Mutations in a nanobody directed at a Sphingobacterium nuclear transport factor 2 family protein

A phenylalanine on a helix of the target, a nuclear transport factor 2 family protein from Sphingobacterium, is the most distinctive residue of the site considered here. The binder is a 115-residue nanobody. Nothing below rests on a binding measurement: structures and outcomes alike are computed.

Target sequence: MTTMNYSIAIIQAIHTFVNAADTRNTFVLAAVMHDAYQNIQDGFFEQKGIFIFSKTRYIELIETKRFGGSPRTIKIESIDERGNIAIAKVILESELLHFSSNITLVNENSEWKILYNVPSIRKKS

Starting nanobody: EVQLVESGGGLVQTGDSLRLSCAASGSTFGISQTAWFRQAPGKQRELVARVDSDGSTFYADFAKVRFTISRDTAKQTVYLQMSSLRPEDTAVYYCAVLIRGRAYWGQGTQVTVSS

Structure prediction before any mutation:
Amino acid sequence: MTTMNYSIAIIQAIHTFVNAADTRNTFVLAAVMHDAYQNIQDGFFEQKGIFIFSKTRYIELIETKRFGGSPRTIKIESIDERGNIAIAKVILESELLHFSSNITLVNENSEWKILYNVPSIRKKS
Amino acid sequence: EVQLVESGGGLVQTGDSLRLSCAASGSTFGISQTAWFRQAPGKQRELVARVDSDGSTFYADFAKVRFTISRDTAKQTVYLQMSSLRPEDTAVYYCAVLIRGRAYWGQGTQVTVSS
Repeated sequence: MTTMNYSIAIIQAIHTFVNAADTRNTFVLAAVMHDAYQNIQDGFFEQKGIFIFSKTRYIELIETKRFGGSPRTIKIESIDERGNIAIAKVILESELLHFSSNITLVNENSEWKILYNVPSIRKKS
Repeated sequence: EVQLVESGGGLVQTGDSLRLSCAASGSTFGISQTAWFRQAPGKQRELVARVDSDGSTFYADFAKVRFTISRDTAKQTVYLQMSSLRPEDTAVYYCAVLIRGRAYWGQGTQVTVSS
């Protein structure tokens, strides 16, 4: 079994997605996200339950400063690449929050785009 | 459908100033953000400046001191005033708008800064 080198294009798409949200660069964010994007999370601030945000809603949350705007460090733990689909485990940390995210990407027209983001978010003490 | 047309590019010398214009027409309802981007040969497109729906502005670090974005809503026009231009500013400059999570782009205007 050879050690797999992760695709540079997938790594770049993940970094673009995170950094665009962190800097509220919504034009770049829209470009790296698949139109069928879903953000699936358990809880939304103090509200319990499953919340699913479309691409339009996620960008709106960034634009209205409900999400994003805080720098996060990025650690990609693994990428499971199967042809034109990839699933990455990504650890993100900001000053206040820790994110353990599964990120699904698809390659269409020779371009990797973010399709799903499934974060587990915890406050840092 | 919204249409964006950039103008004002050209060949200038180091230290010169230049004002780019972006005229928006067609379906302009619902624009939440307007921005200027640039793309130099062999590089990725990068944000230069943006004006948000509440009128606040954001500038890339290289642009903070030397560039100013402004908007004339009566003319449906956005401007980028560039001063103290350097050869590193050579790029195609693009106007873009965000409408309900989708970005729309102009065709770009070339700016070339000679030494």

Numbering is sequential along each chain and follows no antibody scheme. In the starting model, the target's Phe27 is surrounded by the nanobody's Gln33 and Ala35 (CDR1), Phe37 (framework), and Ala96, Leu98 and Ala103 (CDR3). The nanobody's Gln33 also hydrogen-bonds to target Thr26, its Arg50 hydrogen-bonds to the backbone of target Arg24, and its Arg102 forms a salt bridge with target Asp35. All mutations are in the nanobody. Each mutant is built on and compared with the reference, the best design so far, which is initially the starting nanobody.

1. Arg50→Pro in CDR2 with Leu98→Lys in CDR3 is predicted to be unfavorable for binding. The mutant cannot be placed reliably on the target, so nothing can be seen to replace the hydrogen bond from Arg50 to target Arg24 or the contact of Leu98 with Phe27. Proline lacks a backbone NH and may disturb the strand leading into CDR2, but the two effects cannot be separated here.

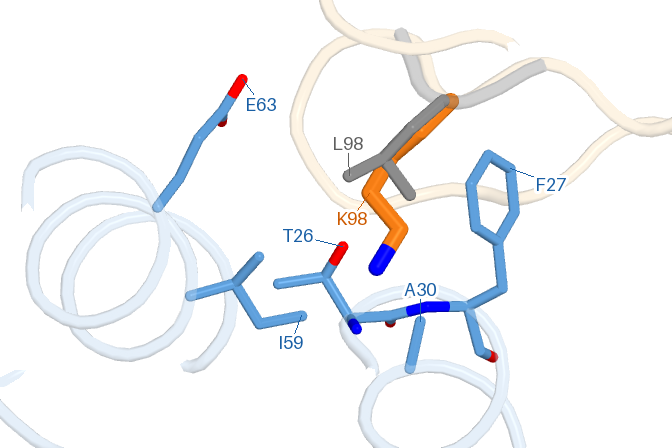
Leu98→Lys laid onto the reference pose near target Thr26, Phe27 and Ala30, with the old side chain gray, the new one orange and target residues blue. Throughout, dashed lines are the polar contacts of just the one model drawn; only those that persist from model to model count as bonds in the text.

2. With Ala35→Met and Arg50→Val, predicted affinity goes down. Again no dependable complex emerges. Valine cannot make the arginine's side-chain hydrogen bond, and methionine puts a long side chain where only a methyl group meets target Phe27. Crowding of that ring is plausible, though neither mutation is tested alone.

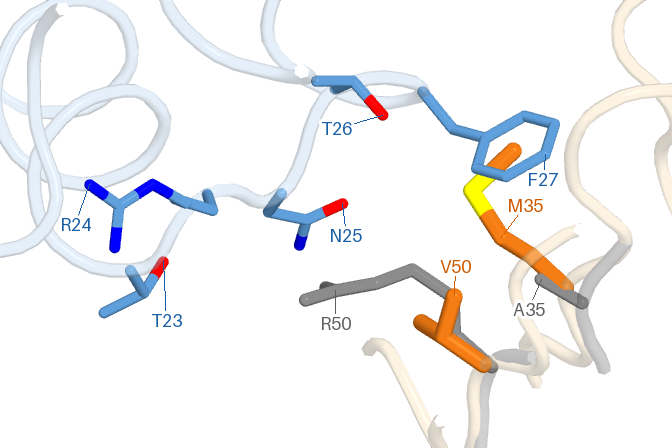
Ala35→Met and Arg50→Val laid onto the reference pose, with target residues Thr23 to Phe27.

3. Modelling Gly101→Phe and Ala103→Val, both in CDR3, suggests far better binding to the target. Gly101 only grazes the surface, whereas the phenylalanine lies against target Thr56, Ile59, Glu60 and Glu63, along a second helix. Val103 keeps the alanine's contact with Phe27 and reaches target Ala30 and Ala31. Both probably bury more nonpolar surface.

The nanobody also shifts, and its Gln33 loses the hydrogen bond to Thr26. In the framework, Phe37 now meets target Ala31, Gln44 meets target Ala9, and Gln39 hydrogen-bonds to the backbone of target Ser110. This mutant becomes the reference.

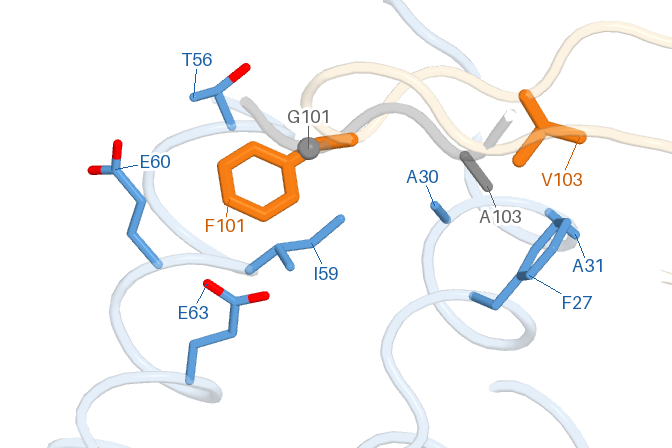
Gly101→Phe and Ala103→Val, with target Phe27, Ala30, Ala31, Thr56, Ile59, Glu60 and Glu63.

4. The Ala35→Asn mutant is dropped, as it is expected to bind far worse. Ala35 sits directly against target Phe27, and with asparagine there the model finds no convincing arrangement of the two proteins. The amide is probably too large for the space, and would be hard to satisfy with hydrogen bonds beside an aromatic ring.

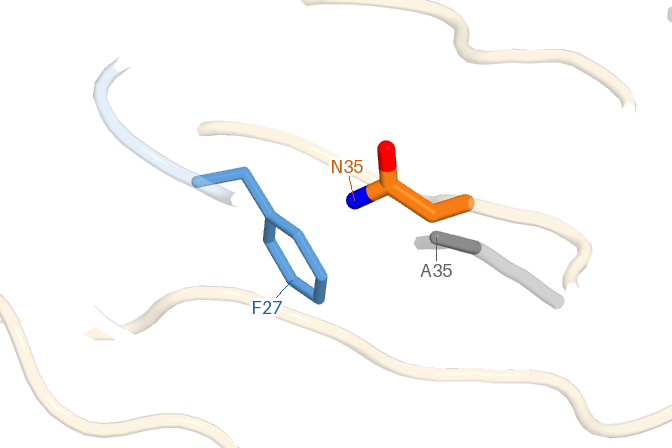
Ala35→Asn beside target Phe27.

5. The CDR2 pair Arg50→Ile and Phe58→Tyr has a favorable predicted effect on binding. In the reference, Arg50 now hydrogen-bonds to target Asn25 and touches Phe27. Isoleucine gives up the bond but keeps the contact with the ring, which may be better served by an uncharged neighbor. Position 58 only brushes Asn25 with either side chain. Neither mutation can be credited alone, and both pass into the new reference.

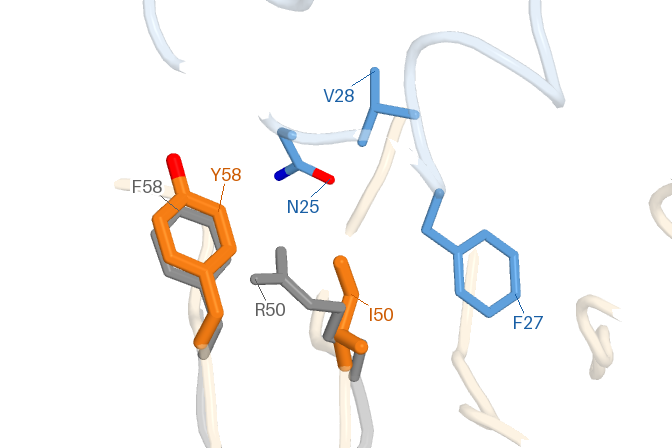
Arg50→Ile and Phe58→Tyr, with target Asn25, Phe27 and Val28.

6. Predicted affinity for the Ala35→Val mutant falls steeply. The alanine's contact with target Phe27 gives way to a complex that cannot be modelled with any certainty. Since valine is nonpolar and still fares as asparagine does, size is the likelier constraint: even two extra methyl groups seem too many.

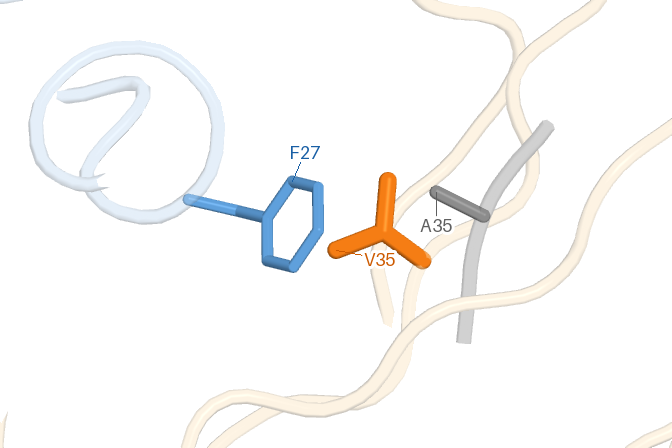
Ala35→Val beside target Phe27.

7. Calculations on Phe101→Trp suggest essentially unchanged binding. Tryptophan preserves the contacts with target Thr56, Ile59 and Glu63, along with a backbone hydrogen bond to target Lys55 that the reference also makes. It trades Glu60 for Thr26. This patch appears open enough for a larger ring without rewarding it, and Phe101 stays.

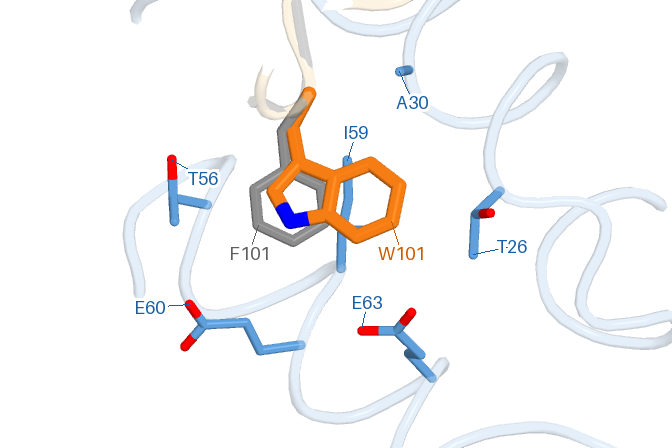
Phe101→Trp, with target Thr26, Thr56, Ile59, Glu60 and Glu63.

8. The Ala96→Glu mutant is set aside, with far weaker binding predicted. Ala96, at the base of CDR3, is another small residue in contact with target Phe27, and the mutant has no well-defined position on the target. Glutamate probably crowds the ring while burying a charge that has no partner.

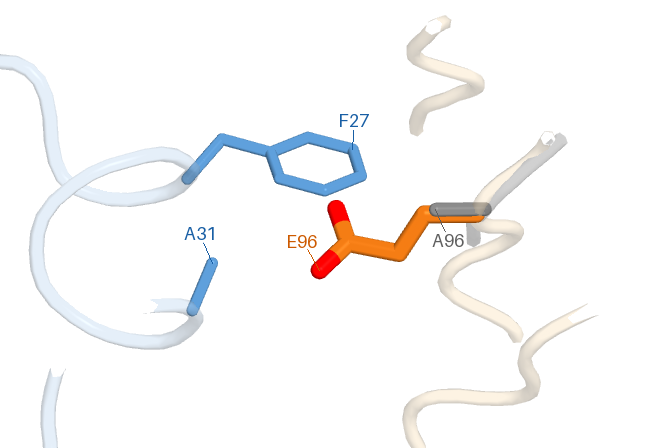
Ala96→Glu laid onto the reference pose, with target Phe27 and Ala31.

9. Leu98→Pro together with Phe101→Met is computed to be strongly unfavorable for binding. In the reference, these residues contact target Phe27 and the Thr56–Glu63 helix respectively; for the mutant, no trustworthy complex is obtained. Proline may distort CDR3, and methionine lacks the flat face of a ring, so either could be responsible.

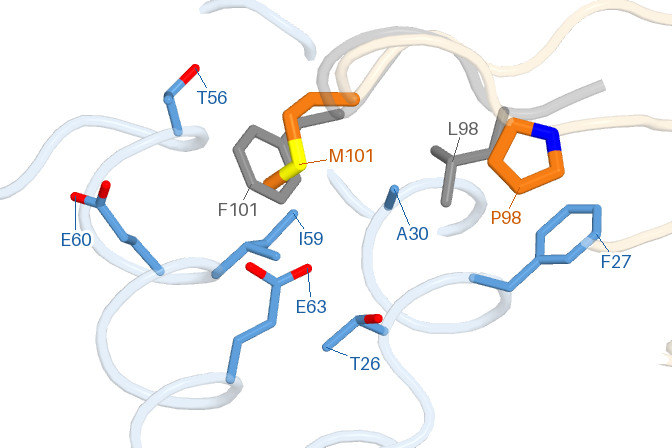
Leu98→Pro and Phe101→Met, with target Thr26, Phe27, Ala30, Thr56, Ile59, Glu60 and Glu63.

10. For Phe101→Gly, predicted affinity goes down sharply. Glycine makes only glancing contact with target Ala30 and Ile59. The packing along the second helix and the bond to Lys55 disappear, as does the salt bridge from the nanobody's Arg102 to target Asp35. This reversal isolates one mutation of mutant 3 and shows that the phenylalanine matters in its own right, perhaps also by steadying the loop.

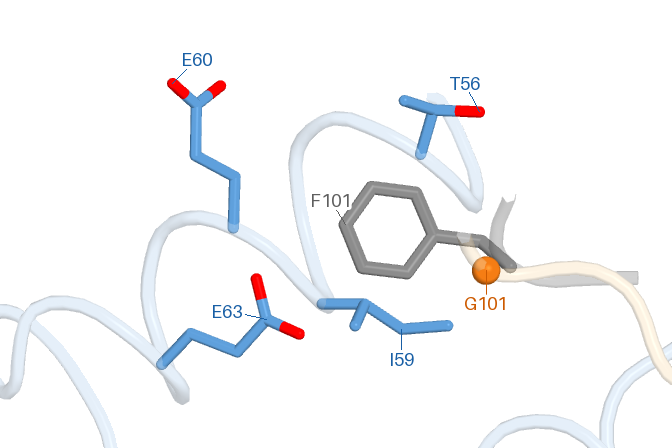
Phe101→Gly, with target Thr56, Ile59, Glu60 and Glu63.

11. Evaluating Thr34→Val in CDR1 suggests that binding stays about the same. The two side chains are alike in shape, and each has only marginal contact with target Phe27. Exchanging a hydroxyl for a methyl seems to matter little at this position, and the threonine is retained.

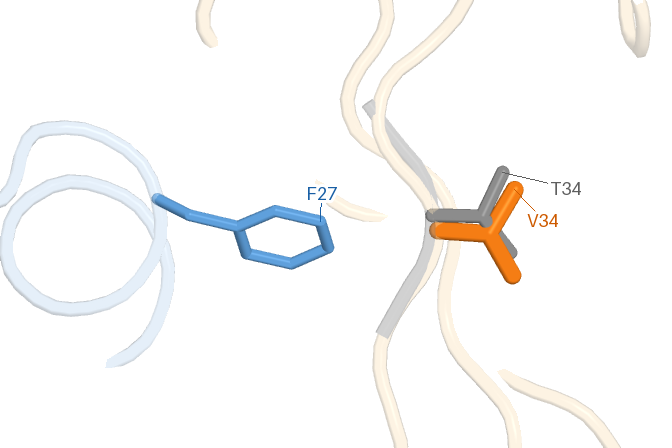
Thr34→Val near target Phe27.

12. The mutant carrying Ala96→Lys and Val97→Leu is discarded, being predicted to bind much more weakly. Its placement on the target is unresolved. Val97 scarcely reaches target Phe27, whereas Ala96 rests against it. Taken with mutant 8, the result suggests that position 96 has no room for a long side chain of either charge, although Leu97 may contribute.

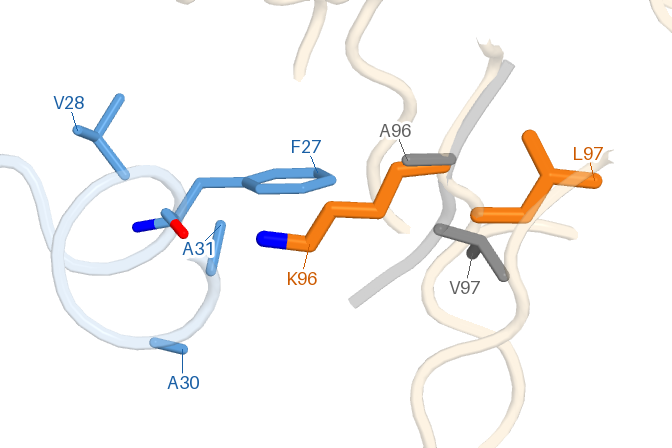
Ala96→Lys and Val97→Leu laid onto the reference pose, with target Phe27, Val28, Ala30 and Ala31.

13. Combining Ile50→Leu with Phe101→Trp is predicted to be neutral for binding. Leucine meets target Phe27 as isoleucine does, and tryptophan repeats the contacts it makes in mutant 7. Because tryptophan alone is also neutral, position 50 appears to accept either aliphatic isomer. The reference is unchanged.

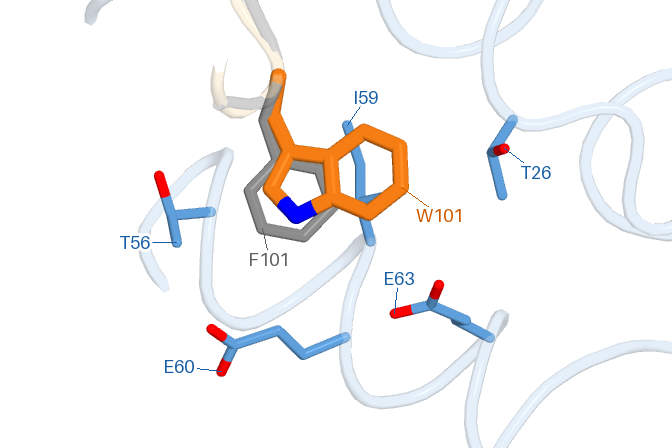
Phe101→Trp, with target Thr26, Thr56, Ile59, Glu60 and Glu63.

14. With Ala35→Leu and Phe101→Tyr, expected affinity drops a long way. The model offers no credible complex in which to examine either side chain. Leucine is the likelier cause, since smaller replacements of Ala35 already fare badly next to target Phe27, while position 101 tolerates a larger ring. Tyrosine's own effect remains unknown.

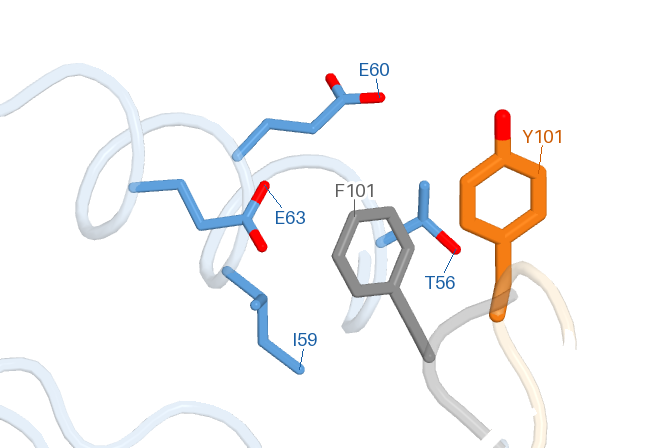
Phe101→Tyr laid onto the reference pose, with target Thr56, Ile59, Glu60 and Glu63.

15. Modelling Leu98→Phe with Arg102→Trp points to far poorer binding. The nanobody moves, and neither new ring holds a consistent contact with the target. Position 98 leaves Phe27, the salt bridge to target Asp35 is gone, and the nanobody's Phe101 loses Glu60 and Glu63. The added bulk may keep CDR3 from seating, but the share of each mutation is unclear.

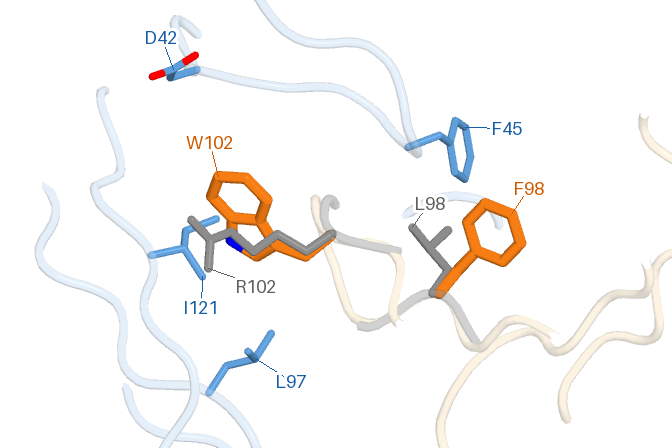
Leu98→Phe and Arg102→Trp, with the earlier nanobody laid onto the new pose and target Asp42, Phe45, Leu97 and Ile121 drawn.

16. The Arg102→Tyr mutant brings neither gain nor loss in predicted binding. Tyrosine cannot form the salt bridge, but it still lies against target Asp35 and adds a contact with Thr56. The charge pair therefore seems replaceable, perhaps because the extra packing compensates. Arg102 stays in the reference.

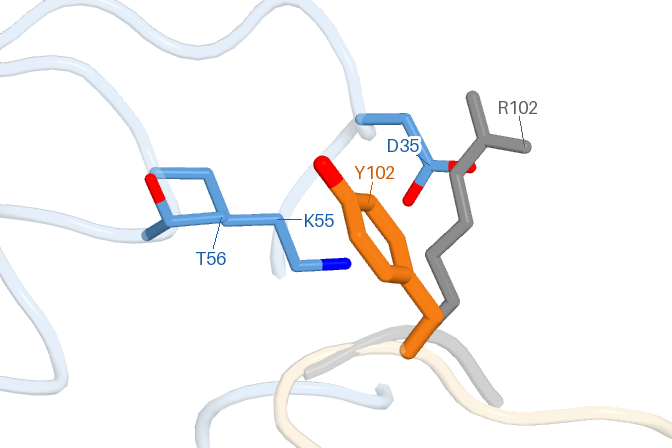
Arg102→Tyr, with target Asp35, Lys55 and Thr56.

17. Leu98→Lys, now on its own, is predicted to favor binding. Where leucine touches only target Phe27, lysine extends across Thr26, Phe27 and Ala30, although the nanobody's Phe101 loses its contact with Glu63. No new salt bridge appears, so the gain may come from a long, flexible chain following the helix while its charged tip stays solvated. The same mutation is part of mutant 1, where the accompanying proline or the different background may mask its benefit. This mutant becomes the reference.

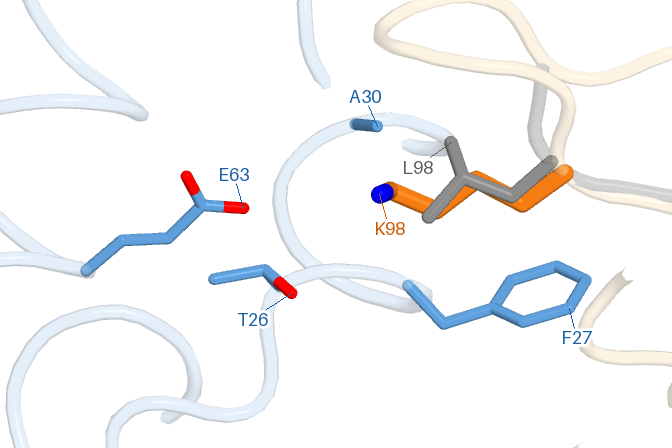
Leu98→Lys, with target Thr26, Phe27, Ala30 and Glu63.

18. Predicted affinity for the Lys98→Trp mutant goes down greatly. Tryptophan keeps the lysine's contacts and adds target Ile59, but elsewhere in CDR3, Phe101 loses its backbone hydrogen bond to Lys55 and Arg102 no longer packs closely with target Asp35. The rigid ring seems to gain its contact by unsettling the rest of the loop, in keeping with the poor showing of the mutant that carries Phe98.

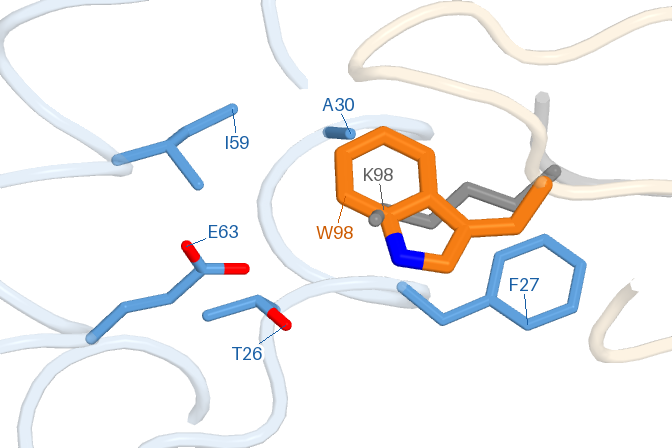
Lys98→Trp, with target Thr26, Phe27, Ala30, Ile59 and Glu63.

19. Computation on Phe101→Gly with Val103→Ala indicates much poorer binding. Restoring these starting residues removes the ring from the target's second helix and shortens the side chain facing Phe27, Ala30 and Ala31, and the complex is no longer reliably modelled. The later gains evidently do not make up for this pair. Since Gly101 alone is already very damaging, the separate value of Val103 is not established.

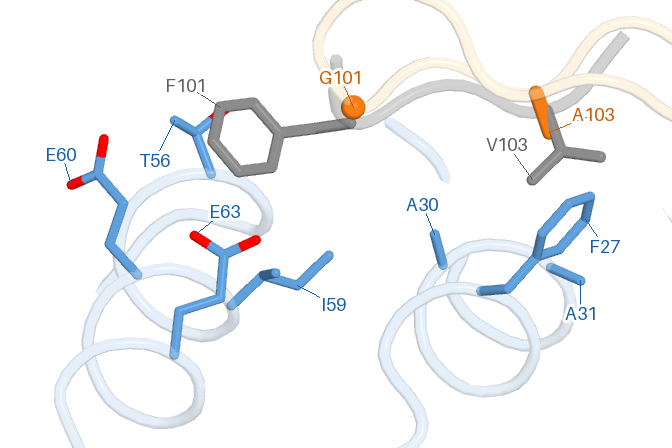
Phe101→Gly and Val103→Ala laid onto the reference pose, with target Phe27, Ala30, Ala31, Thr56, Ile59, Glu60 and Glu63.

The best design overall is mutant 17, which carries Arg50→Ile, Phe58→Tyr, Leu98→Lys, Gly101→Phe and Ala103→Val. Its interface is modelled with confidence, and it is predicted to bind far better than the starting nanobody.

Final nanobody: EVQLVESGGGLVQTGDSLRLSCAASGSTFGISQTAWFRQAPGKQRELVAIVDSDGSTYYADFAKVRFTISRDTAKQTVYLQMSSLRPEDTAVYYCAVKIRFRVYWGQGTQVTVSS

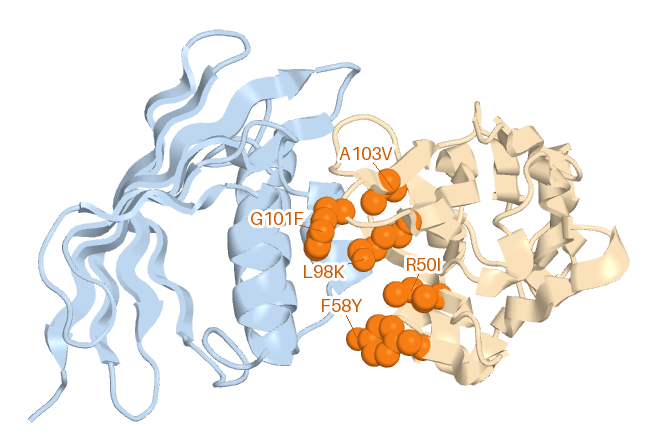
The whole final complex, with the target pale blue, the nanobody pale orange and the side chains that differ from the start as orange spheres.

The predictions favor, above all, a close and largely nonpolar enclosure for the target's Phe27. On the nanobody, this means alanine at positions 35 and 96, isoleucine or leucine at 50, and a flexible chain at 98, where lysine outperforms leucine. Gln33, Phe37 and Val103 complete the enclosure. The second anchor is an aromatic residue at 101, phenylalanine or tryptophan, lying against target Thr56 and Ile59. Position 102 accepts arginine or tyrosine beside target Asp35.

The framework extends the modelled interface, although none of its contacts is tested by mutation. Its Gln39, Lys43, Gln44 and Arg45 engage the target's Ala9–Ala13 and Ser110–Trp112 segments, with a salt bridge from Arg45 to Glu111, while its Leu47 and Trp105 meet target Val28 and Ala31 respectively.

The predictions argue against anything larger than alanine at 35, long charged residues at 96, bulky rings at 98 and glycine at 101. Proline at 50 or 98 is also suspect, though it is seen only alongside other mutations. The favored binder leaves room for Phe27 and gains its added surface on the neighboring helix.